The target is protein-L-isoaspartate carboxylmethyltransferase from Microbacterium sp.

Target sequence: MAFPNAQTLQTWVDEFRDLGYPSAGTLRVLARDGDAATEDGLLTVHLADAETSIYVEPESSASERWLITLEARDEPITLDPAAMLRLAGELASVSALCAFLEARSIAARADRTA

Starting antibody Fv, with heavy chain (HC) and light chain (LC) each numbered sequentially: VH: QVQLVQSGAEVKKPGSSVKVSCKASGGIVKNLDISWVRQAPGQGLEWMGWILVLKGFTNYAQKFQGRVIITADESSNTAYMELNSLKSEDTAVYYCAKFNHWPYDSGSTSKRTLKDIWGQGTMVTVSS VL: DIVLTQTPLSLPVSLGDQASISCRSSQSVLDFDGNNWLHWYLQKPGQSPKLLIYKVSNRASGVPDRFSGSGSGTDFTLKISRVEAEDLGVYFCSQSKQYPKVTFGAGTKLELK

Backbone model:
């Protein structure tokens, strides 16, 4: 059984949103083959101004570390300063989310061992 | 720019399977998420499923769950859709497509990525 | 799943007419990012669908300004201010709020009287 599974990841993402952080692009939790209760989840973010996707997932099932993958681009992008500032805000939100997910992973593993 | 080139038309008997290919040209299939959409003659468009190639994630429409398998082969730069247990109702043109899901229209000097990419379609005819 | 209902299903016109096509969704297509994920496609005979309008009102690259989209929530409209022969074909609305799932309206055939 995956940890966190897609259902747990969705719960943690919803809690993060409730803290009032600005939305980072289009943030979605995907479940492998649609079974959120047992399958692993993948957190996706579709960045607006960078026109690229981010994937967020744990380093391994045994790790509390969360990693961010930026999808390869076919061509370079060119941004004006305002678009660059918006991108920076989106990336800051993704980084804050990863820190939150790490804290939830640590807490969840501590509960299992207690 | 990326193009999606599909395999040719097929004629199949009921109960058999079909596997349609969708080759990426001018890009790398690993960098794509690809949907499959079909259109019966004179009918509308019906989403069948999708694959995020980089991560191996698939999602299928409930109607096709258990009959459809969507895969990709990085070495041949090709995505595939296999539909099993064919019926006459499965006669349709099958498209692969990459839908663009970016949240904003960029006001930047970069204007290249807000288009969908569609394959040319593959006619599959199921008849006895 | 979100169901999209298009009206009319057939729209006979003369060249130069204004045309209007409606799309109603069974649920809101507004997402947390503030976007309504409702799009319009044109499919000409023998061709793949092509994106015309994305996120309600944004014209895709190369789409003439005679095409415009409007609406919010569950009610959306595509207008063509002056129909040209190249505009004939079947128009579909589409939603992608349920990404990766995409659903389509039944289509509206724009055809000459």
């Amino acid at each position: 059984m995956a940890f966190p599974n897609a259902q747990t990841l969705q719960t943690w993402v919803d809690e993060f949103r409730d803290l009032g952080y600005p939305s980072a692009g289009t943030l979605r939790v995907l479940a492998r083959d649609g079974d959120a209760a047992t399958e692993d989840g993948l957190l996706t973010v579709h960045l607006a101004d960078a026109e690229t996707s981010i994937y967020v997932e744990p380093e391994s099932s045994a790790s509390e570390r969360w990693l961010i993958t930026l999808e390869a681009r076919d061509e370079p992008i060119t941004l004006d300063p305002a678009a660059m500032l918006r991108l920076a805000g989106e990336l800051a939100s993704v980084s804050a989310l990863c820190a939150f997910l790490e804290a939830r992973s640590i807490a969840a593993r501590a509960d299992r061992t207690a | 720019q990326v193009q999606l080139v599909q395999s040719g038309a097929e004629v199949k008997k009921p109960g058999s399977s079909v596997k349609v290919s969708c080759k990426a040209s001018g890009g790398i299939v690993k960098n794509l998420d690809i949907s499959w959409v079909r259109q019966a003659p004179g009918q509308g468009l019906e989403w069948m499923g999708w694959i995020l190639v980089l991560k191996g994630f698939t999602n299928y429409a409930q109607k096709f769950q258990g009959r459809v398998i969507i895969t990709a082969d990085e070495s041949s730069n090709t995505a595939y859709m296999e539909l099993n247990s064919l019926k006459s109702e499965d006669t349709a043109v099958y498209y692969c497509a990459k839908f663009n899901h970016w949240p904003y229209d960029s006001g930047s000097t970069s204007k290249r990525t807000l288009k969908d990419i569609w394959g040319q379609g593959t006619m599959v005819t199921v008849s006895s | 799943d979100i169901v999209l209902t298009q009206t009319p299903l057939s729209l006979p016109v003369s060249l130069g007419d204004q045309a209007s096509i409606s799309c109603r969704s069974s649920q809101s297509v507004l997402d947390f990012d503030g976007n309504n994920w409702l799009h319009w496609y044109l499919q000409k005979p023998g061709q793949s669908p092509k994106l015309l309008i994305y996120k309600v009102s944004n014209r895709a690259s190369g789409v003439p300004d005679r095409f415009s989209g409007s609406g919010s929530g569950t009610d959306f409209t595509l207008k063509i201010s002056r129909v040209e022969a190249e505009d004939l074909g079947v128009y579909f609305c589409s939603q992608s709020k349920q990404y990766p799932k995409v659903t389509f309206g039944a289509g509206t055939k724009l055809e000459l009287k």

All structures and binding effects described here are computed, not measured.

## HC Ser108Val

Ser108Val, in CDR-H3, leaves predicted affinity about level with the starting design, our first reference. Serine only grazes target Thr78 and Leu79, while valine rests against Asp49 and Leu79, and HC Asn31 gains a hydrogen bond to target Asp74. The added contact brings no clear benefit, so serine stays.

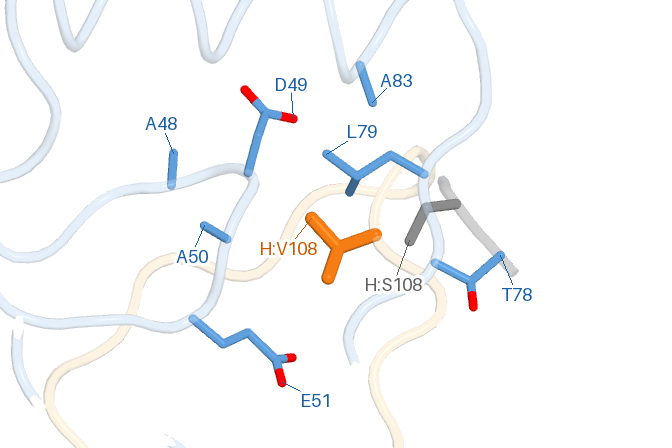
HC Ser108Val near target Asp49, Thr78 and Leu79, with the old side chain gray, the new one orange and target residues blue. Here and below, any dashes link polar atoms that lie close in one sampled model; some don't hold up in repeat predictions, and the text doesn't count them.

## HC Trp102Leu

With Trp102Leu in CDR-H3, predicted binding hardly changes. Tryptophan lies against target His46 and Glu51, and leucine against Glu51 and Thr52. A smaller hydrophobic side chain seems adequate in this pose, but the reference keeps tryptophan.

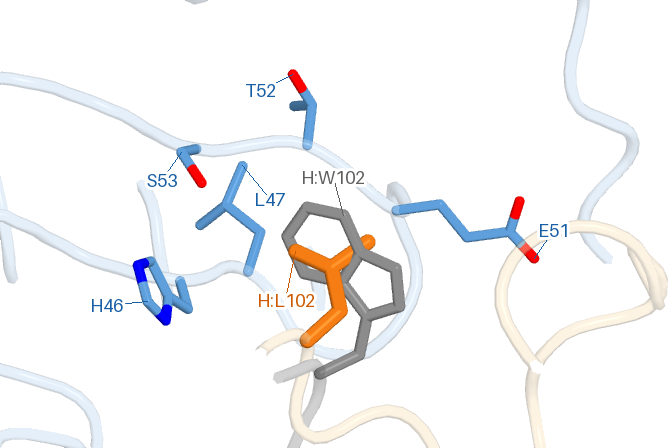
HC Trp102Leu beside target His46, Glu51 and Thr52.

## HC Ser108Trp

The Ser108Trp mutant is predicted to bind about as well as the reference and is set aside. Tryptophan goes beyond serine's light touch, hydrogen bonding to the backbone of target Thr78 and leaning on Asp80. Position 108 appears tolerant of very different sizes.

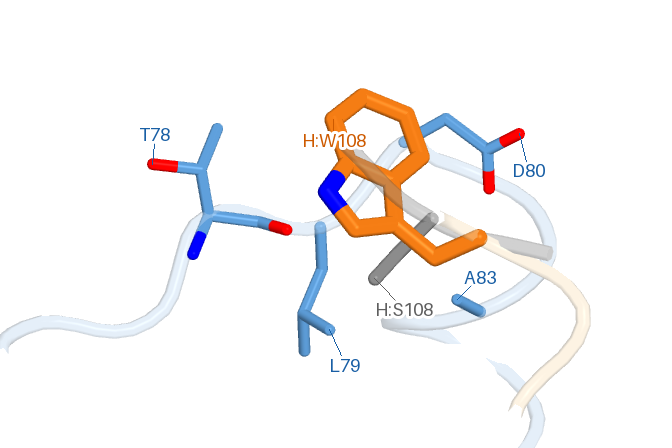
HC Ser108Trp with target Thr78, Leu79 and Asp80.

## HC Trp50Leu

Trp50Leu, in CDR-H2, makes little difference to predicted affinity. Tryptophan touches target Leu30, whereas leucine finds no lasting partner. HC Thr58 also loses its hydrogen bonds to target Asp33, but HC Tyr60 and Gln65 take up contact with that residue, perhaps compensating. Trp50 stays.

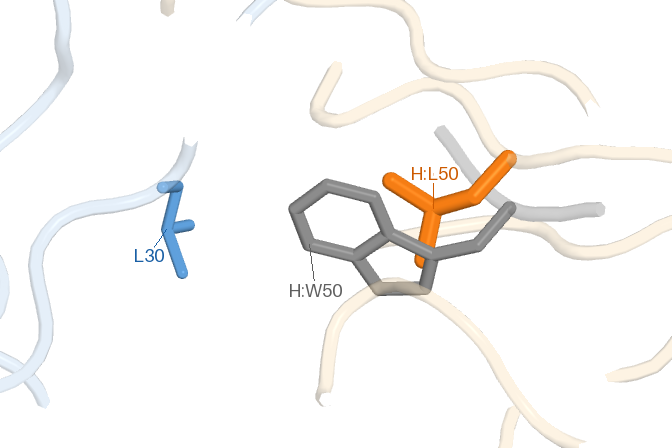
HC Trp50Leu next to target Leu30.

## HC Ser106Arg

Predicted affinity rises with Ser106Arg in CDR-H3, and this mutant becomes the reference. Serine only brushes target Asp49 and Glu51. A long, positive side chain could suit those acidic neighbors, but the modelled arginine is notable only for lying near target Arg86, a like charge. These contacts do not explain the gain.

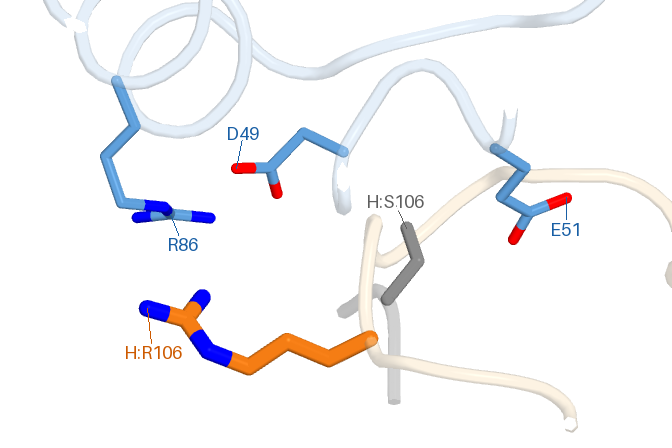
HC Ser106Arg among target Asp49, Glu51 and Arg86.

## HC Phe57Gln

Phe57Gln, in CDR-H2, is predicted to bind far worse and is dropped. The phenyl ring covers target Leu30, Ala31, Arg32, Gly41 and Leu42, a largely nonpolar patch. With glutamine the model cannot settle on a reliable pose, suggesting that the ring helps anchor the antibody.

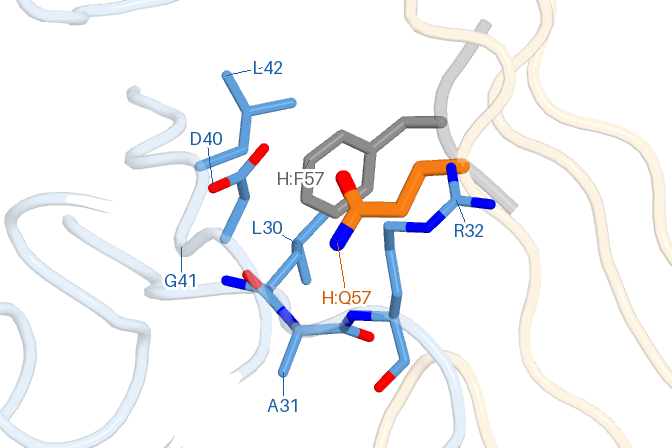
HC Phe57Gln at target Leu30, Ala31, Arg32, Gly41 and Leu42.

## HC Thr58Asp

By the model, Thr58Asp in CDR-H2 makes the antibody less likely to bind. Threonine hydrogen bonds to target Asp33 through both backbone and side chain, while aspartate merely skims Ala31 to Asp33. Losing those bonds probably matters, and charge repulsion may add to the cost. The reference is unchanged.

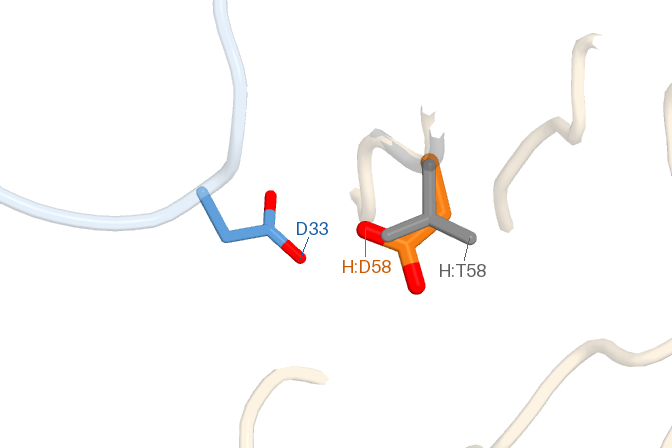
HC Thr58Asp beside target Asp33.

## HC Asn59His

Predicted affinity holds steady with Asn59His in CDR-H2. Histidine preserves asparagine's hydrogen bond to the backbone of target Ala31 and adds contact with Gly34, while HC Tyr60 loses touch with target Asp33. The exchange looks even, and asparagine remains.

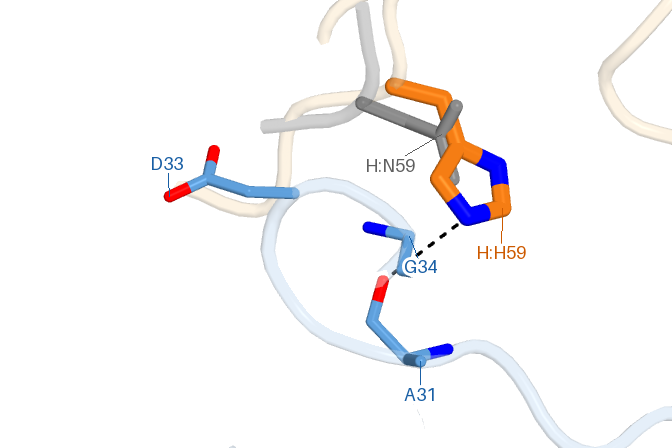
HC Asn59His with target Ala31, Asp33 and Gly34.

## HC Thr58Gly

Thr58Gly lowers predicted affinity and is not kept. The hydrogen bonds to target Asp33 give way to faint contact, and LC Tyr99 slips off target Leu30. Since uncharged glycine also does worse, repulsion cannot be the whole story at position 58. Threonine's hydroxyl and branched shape may hold this segment against the target loop.

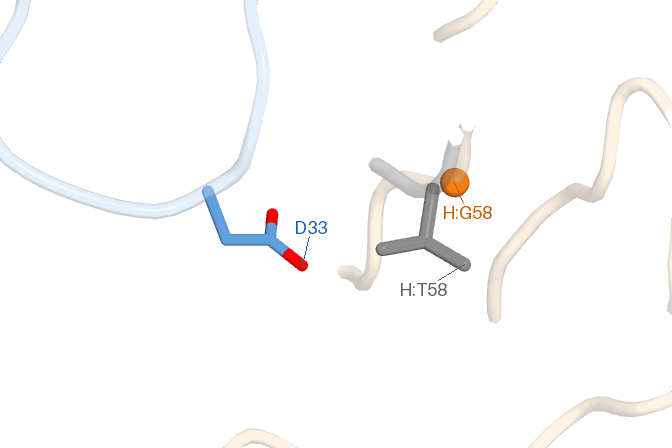
HC Thr58Gly beside target Asp33.

## HC Lys55Leu

The CDR-H2 mutant Lys55Leu is predicted to bind much like the reference, which stays in place. Leucine retains lysine's packing against target Leu42 and Tyr55 but gives up the salt bridge to Glu57 and hydrogen bond to Thr69. Elsewhere, HC Tyr104 meets target Ala48, LC Asp33 bonds to target Thr26, and HC Asp33 nears the like-charged target Glu71. Lysine's charge appears dispensable.

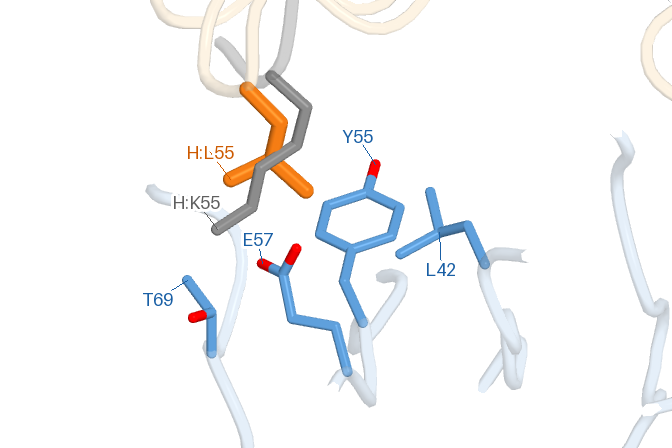
HC Lys55Leu facing target Leu42, Tyr55, Glu57 and Thr69.

## HC Tyr104Ser

Tyr104Ser, in CDR-H3, is predicted to bind better and joins Arg106 in the new reference. Neither side chain does much directly: tyrosine grazes target Glu51, and serine grazes Ala48.

The larger changes lie elsewhere. HC Thr58 switches its backbone hydrogen bond from target Asp33 to Arg32, and HC Lys55 also bonds to Arg32 through its backbone. HC Ser108 settles against target Thr78, while HC Tyr60 leaves target Asp33. Removing a bulky, underused ring may let the antibody seat itself better.

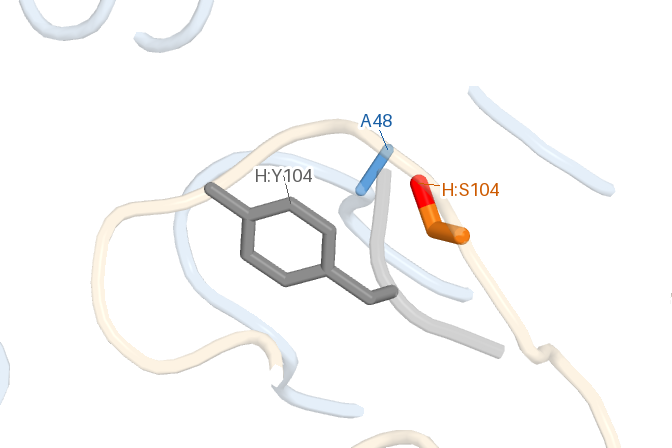
HC Tyr104Ser near target Ala48, with the old binder laid onto the new pose.

## HC Trp102Gln

Predicted affinity falls sharply with Trp102Gln, so tryptophan stays. In the current reference its ring spans target Thr26, Arg28 and His46. Glutamine holds only His46, through packing and a backbone hydrogen bond. HC Ser104 and Tyr60 gain contacts, but HC Lys55 and Thr58 lose their bonds to target Arg32, and LC Asp33 its bond to Thr26. Since leucine was tolerated, albeit in an earlier design, hydrophobic bulk may be what counts.

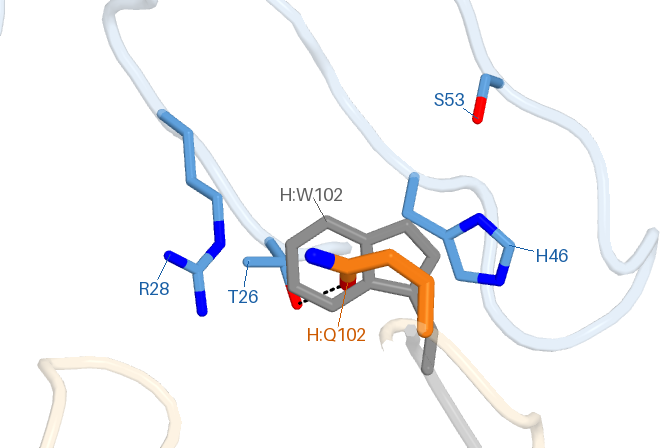
HC Trp102Gln against target Thr26, Arg28 and His46.

## LC Tyr99Gly

Tyr99Gly, in CDR-L3, is far less likely to bind, by the model, and is discarded. Tyrosine lies across target Arg28 and Leu30, while glycine offers only a backbone hydrogen bond to Arg28. HC Lys55 and Thr58 also release target Arg32, hinting that the ring supports the heavy chain's position too.

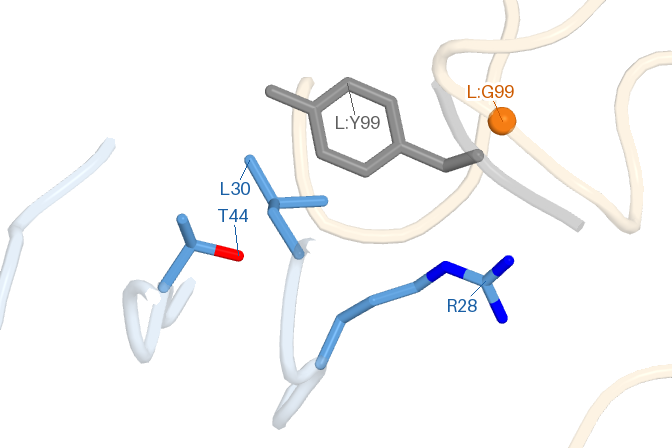
LC Tyr99Gly over target Arg28, Leu30 and Thr44.

## LC Tyr99Pro

With Tyr99Pro, predicted affinity drops steeply, and the reference stands. Proline still touches target Arg28 but misses Leu30, and HC Lys55 loses its hold on target Arg32 and Thr69. A compact, rigid ring apparently cannot replace tyrosine's reach.

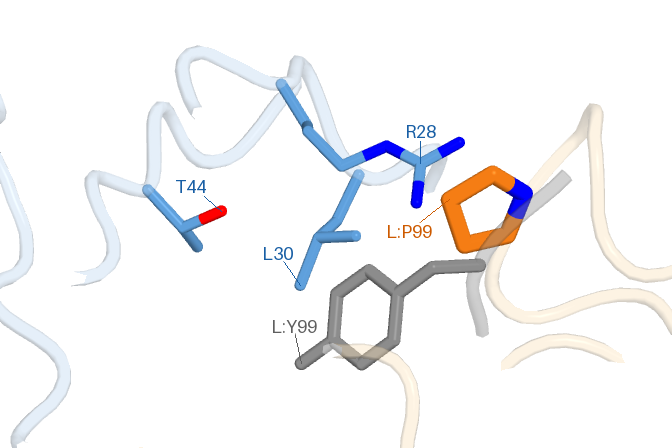
LC Tyr99Pro over target Arg28, Leu30 and Thr44.

## HC Phe57Val

The Phe57Val mutant is predicted to bind worse and is not carried forward. Of the patch beneath phenylalanine, which now includes target Asp40, valine reaches only Arg32. HC Thr58 also loses its bond to target Asp33. Together with the glutamine result, this suggests the site needs breadth as well as hydrophobicity.

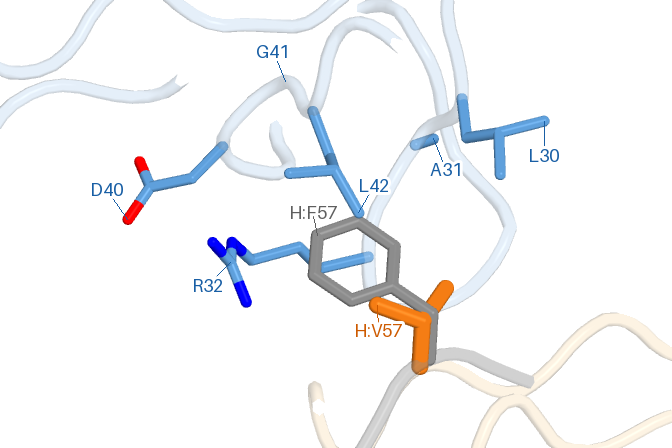
HC Phe57Val at target Leu30, Ala31, Arg32, Asp40, Gly41 and Leu42.

## HC Arg106Ser

Arg106Ser, a return to the original residue, leaves predicted affinity about the same. In this reference, arginine rests on target Ala48 and forms a salt bridge with Asp49, though it remains near Arg86. Serine instead hydrogen bonds to target Glu51. Arginine is retained, but its earlier advantage is not evident with HC Ser104 present.

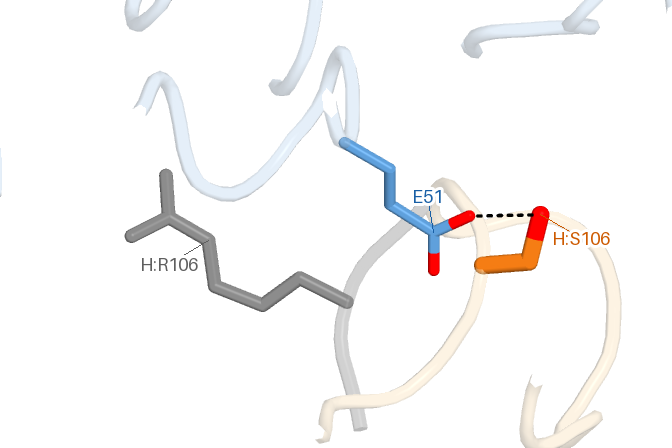
HC Arg106Ser near target Glu51, with the old binder laid onto the new pose.

## LC Tyr99Asn

Tyr99Asn is predicted to bind much worse, so tyrosine remains. Asparagine scarcely reaches target Arg28 and Leu30, and the bonds from HC Lys55 and Thr58 to target Arg32 disappear. Like glycine and proline, it probably lacks the broad surface needed to cover both residues.

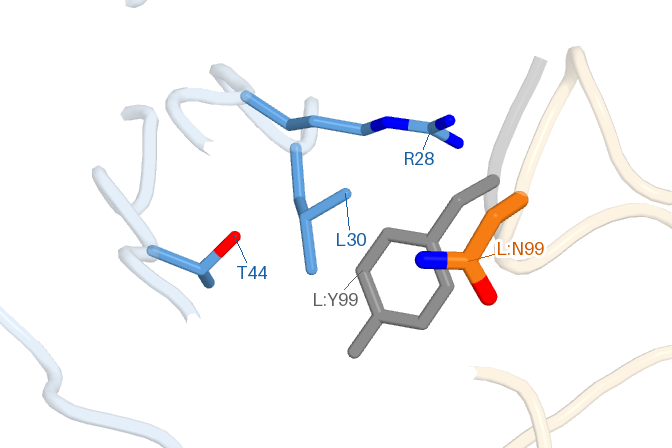
LC Tyr99Asn over target Arg28, Leu30 and Thr44.

## What this target wants

The best design carries HC Tyr104Ser and HC Ser106Arg. It is predicted to bind far better than the starting antibody, with moderate confidence in the modelled interface.

Final sequence: VH: QVQLVQSGAEVKKPGSSVKVSCKASGGIVKNLDISWVRQAPGQGLEWMGWILVLKGFTNYAQKFQGRVIITADESSNTAYMELNSLKSEDTAVYYCAKFNHWPSDRGSTSKRTLKDIWGQGTMVTVSS VL: DIVLTQTPLSLPVSLGDQASISCRSSQSVLDFDGNNWLHWYLQKPGQSPKLLIYKVSNRASGVPDRFSGSGSGTDFTLKISRVEAEDLGVYFCSQSKQYPKVTFGAGTKLELK

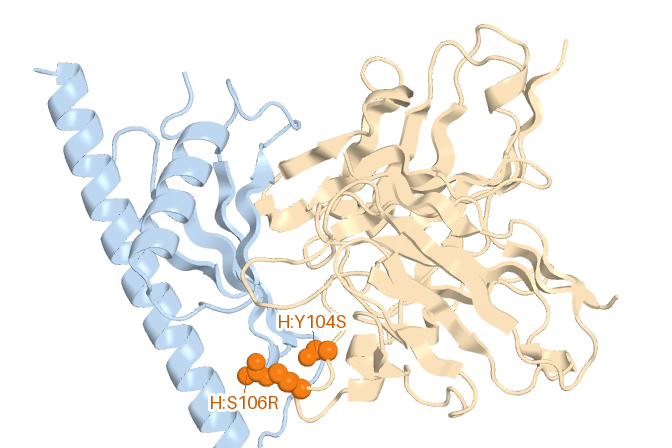
The final complex, with the target pale blue, the binder pale orange and the side chains that differ from the start as orange spheres.

The predictions favor large side chains laid across the target's strands: an aromatic ring at HC 57 over Leu30 to Arg32 and Leu42, another at LC 99 over Arg28 and Leu30, and hydrophobic bulk at HC 102 by His46. They also favor threonine at HC 58, bonding to the target's Arg32 and Asp33 loop, and a small serine over tyrosine at HC 104. With that serine in place, either arginine or serine suits HC 106.

HC 50, 55, 59 and 108 tolerate the substitutions tried, without predicted gain. The changes to avoid, by the model, are shrinking the rings at HC 57 or LC 99, putting polar glutamine at HC 102, and replacing HC Thr58 with aspartate or glycine.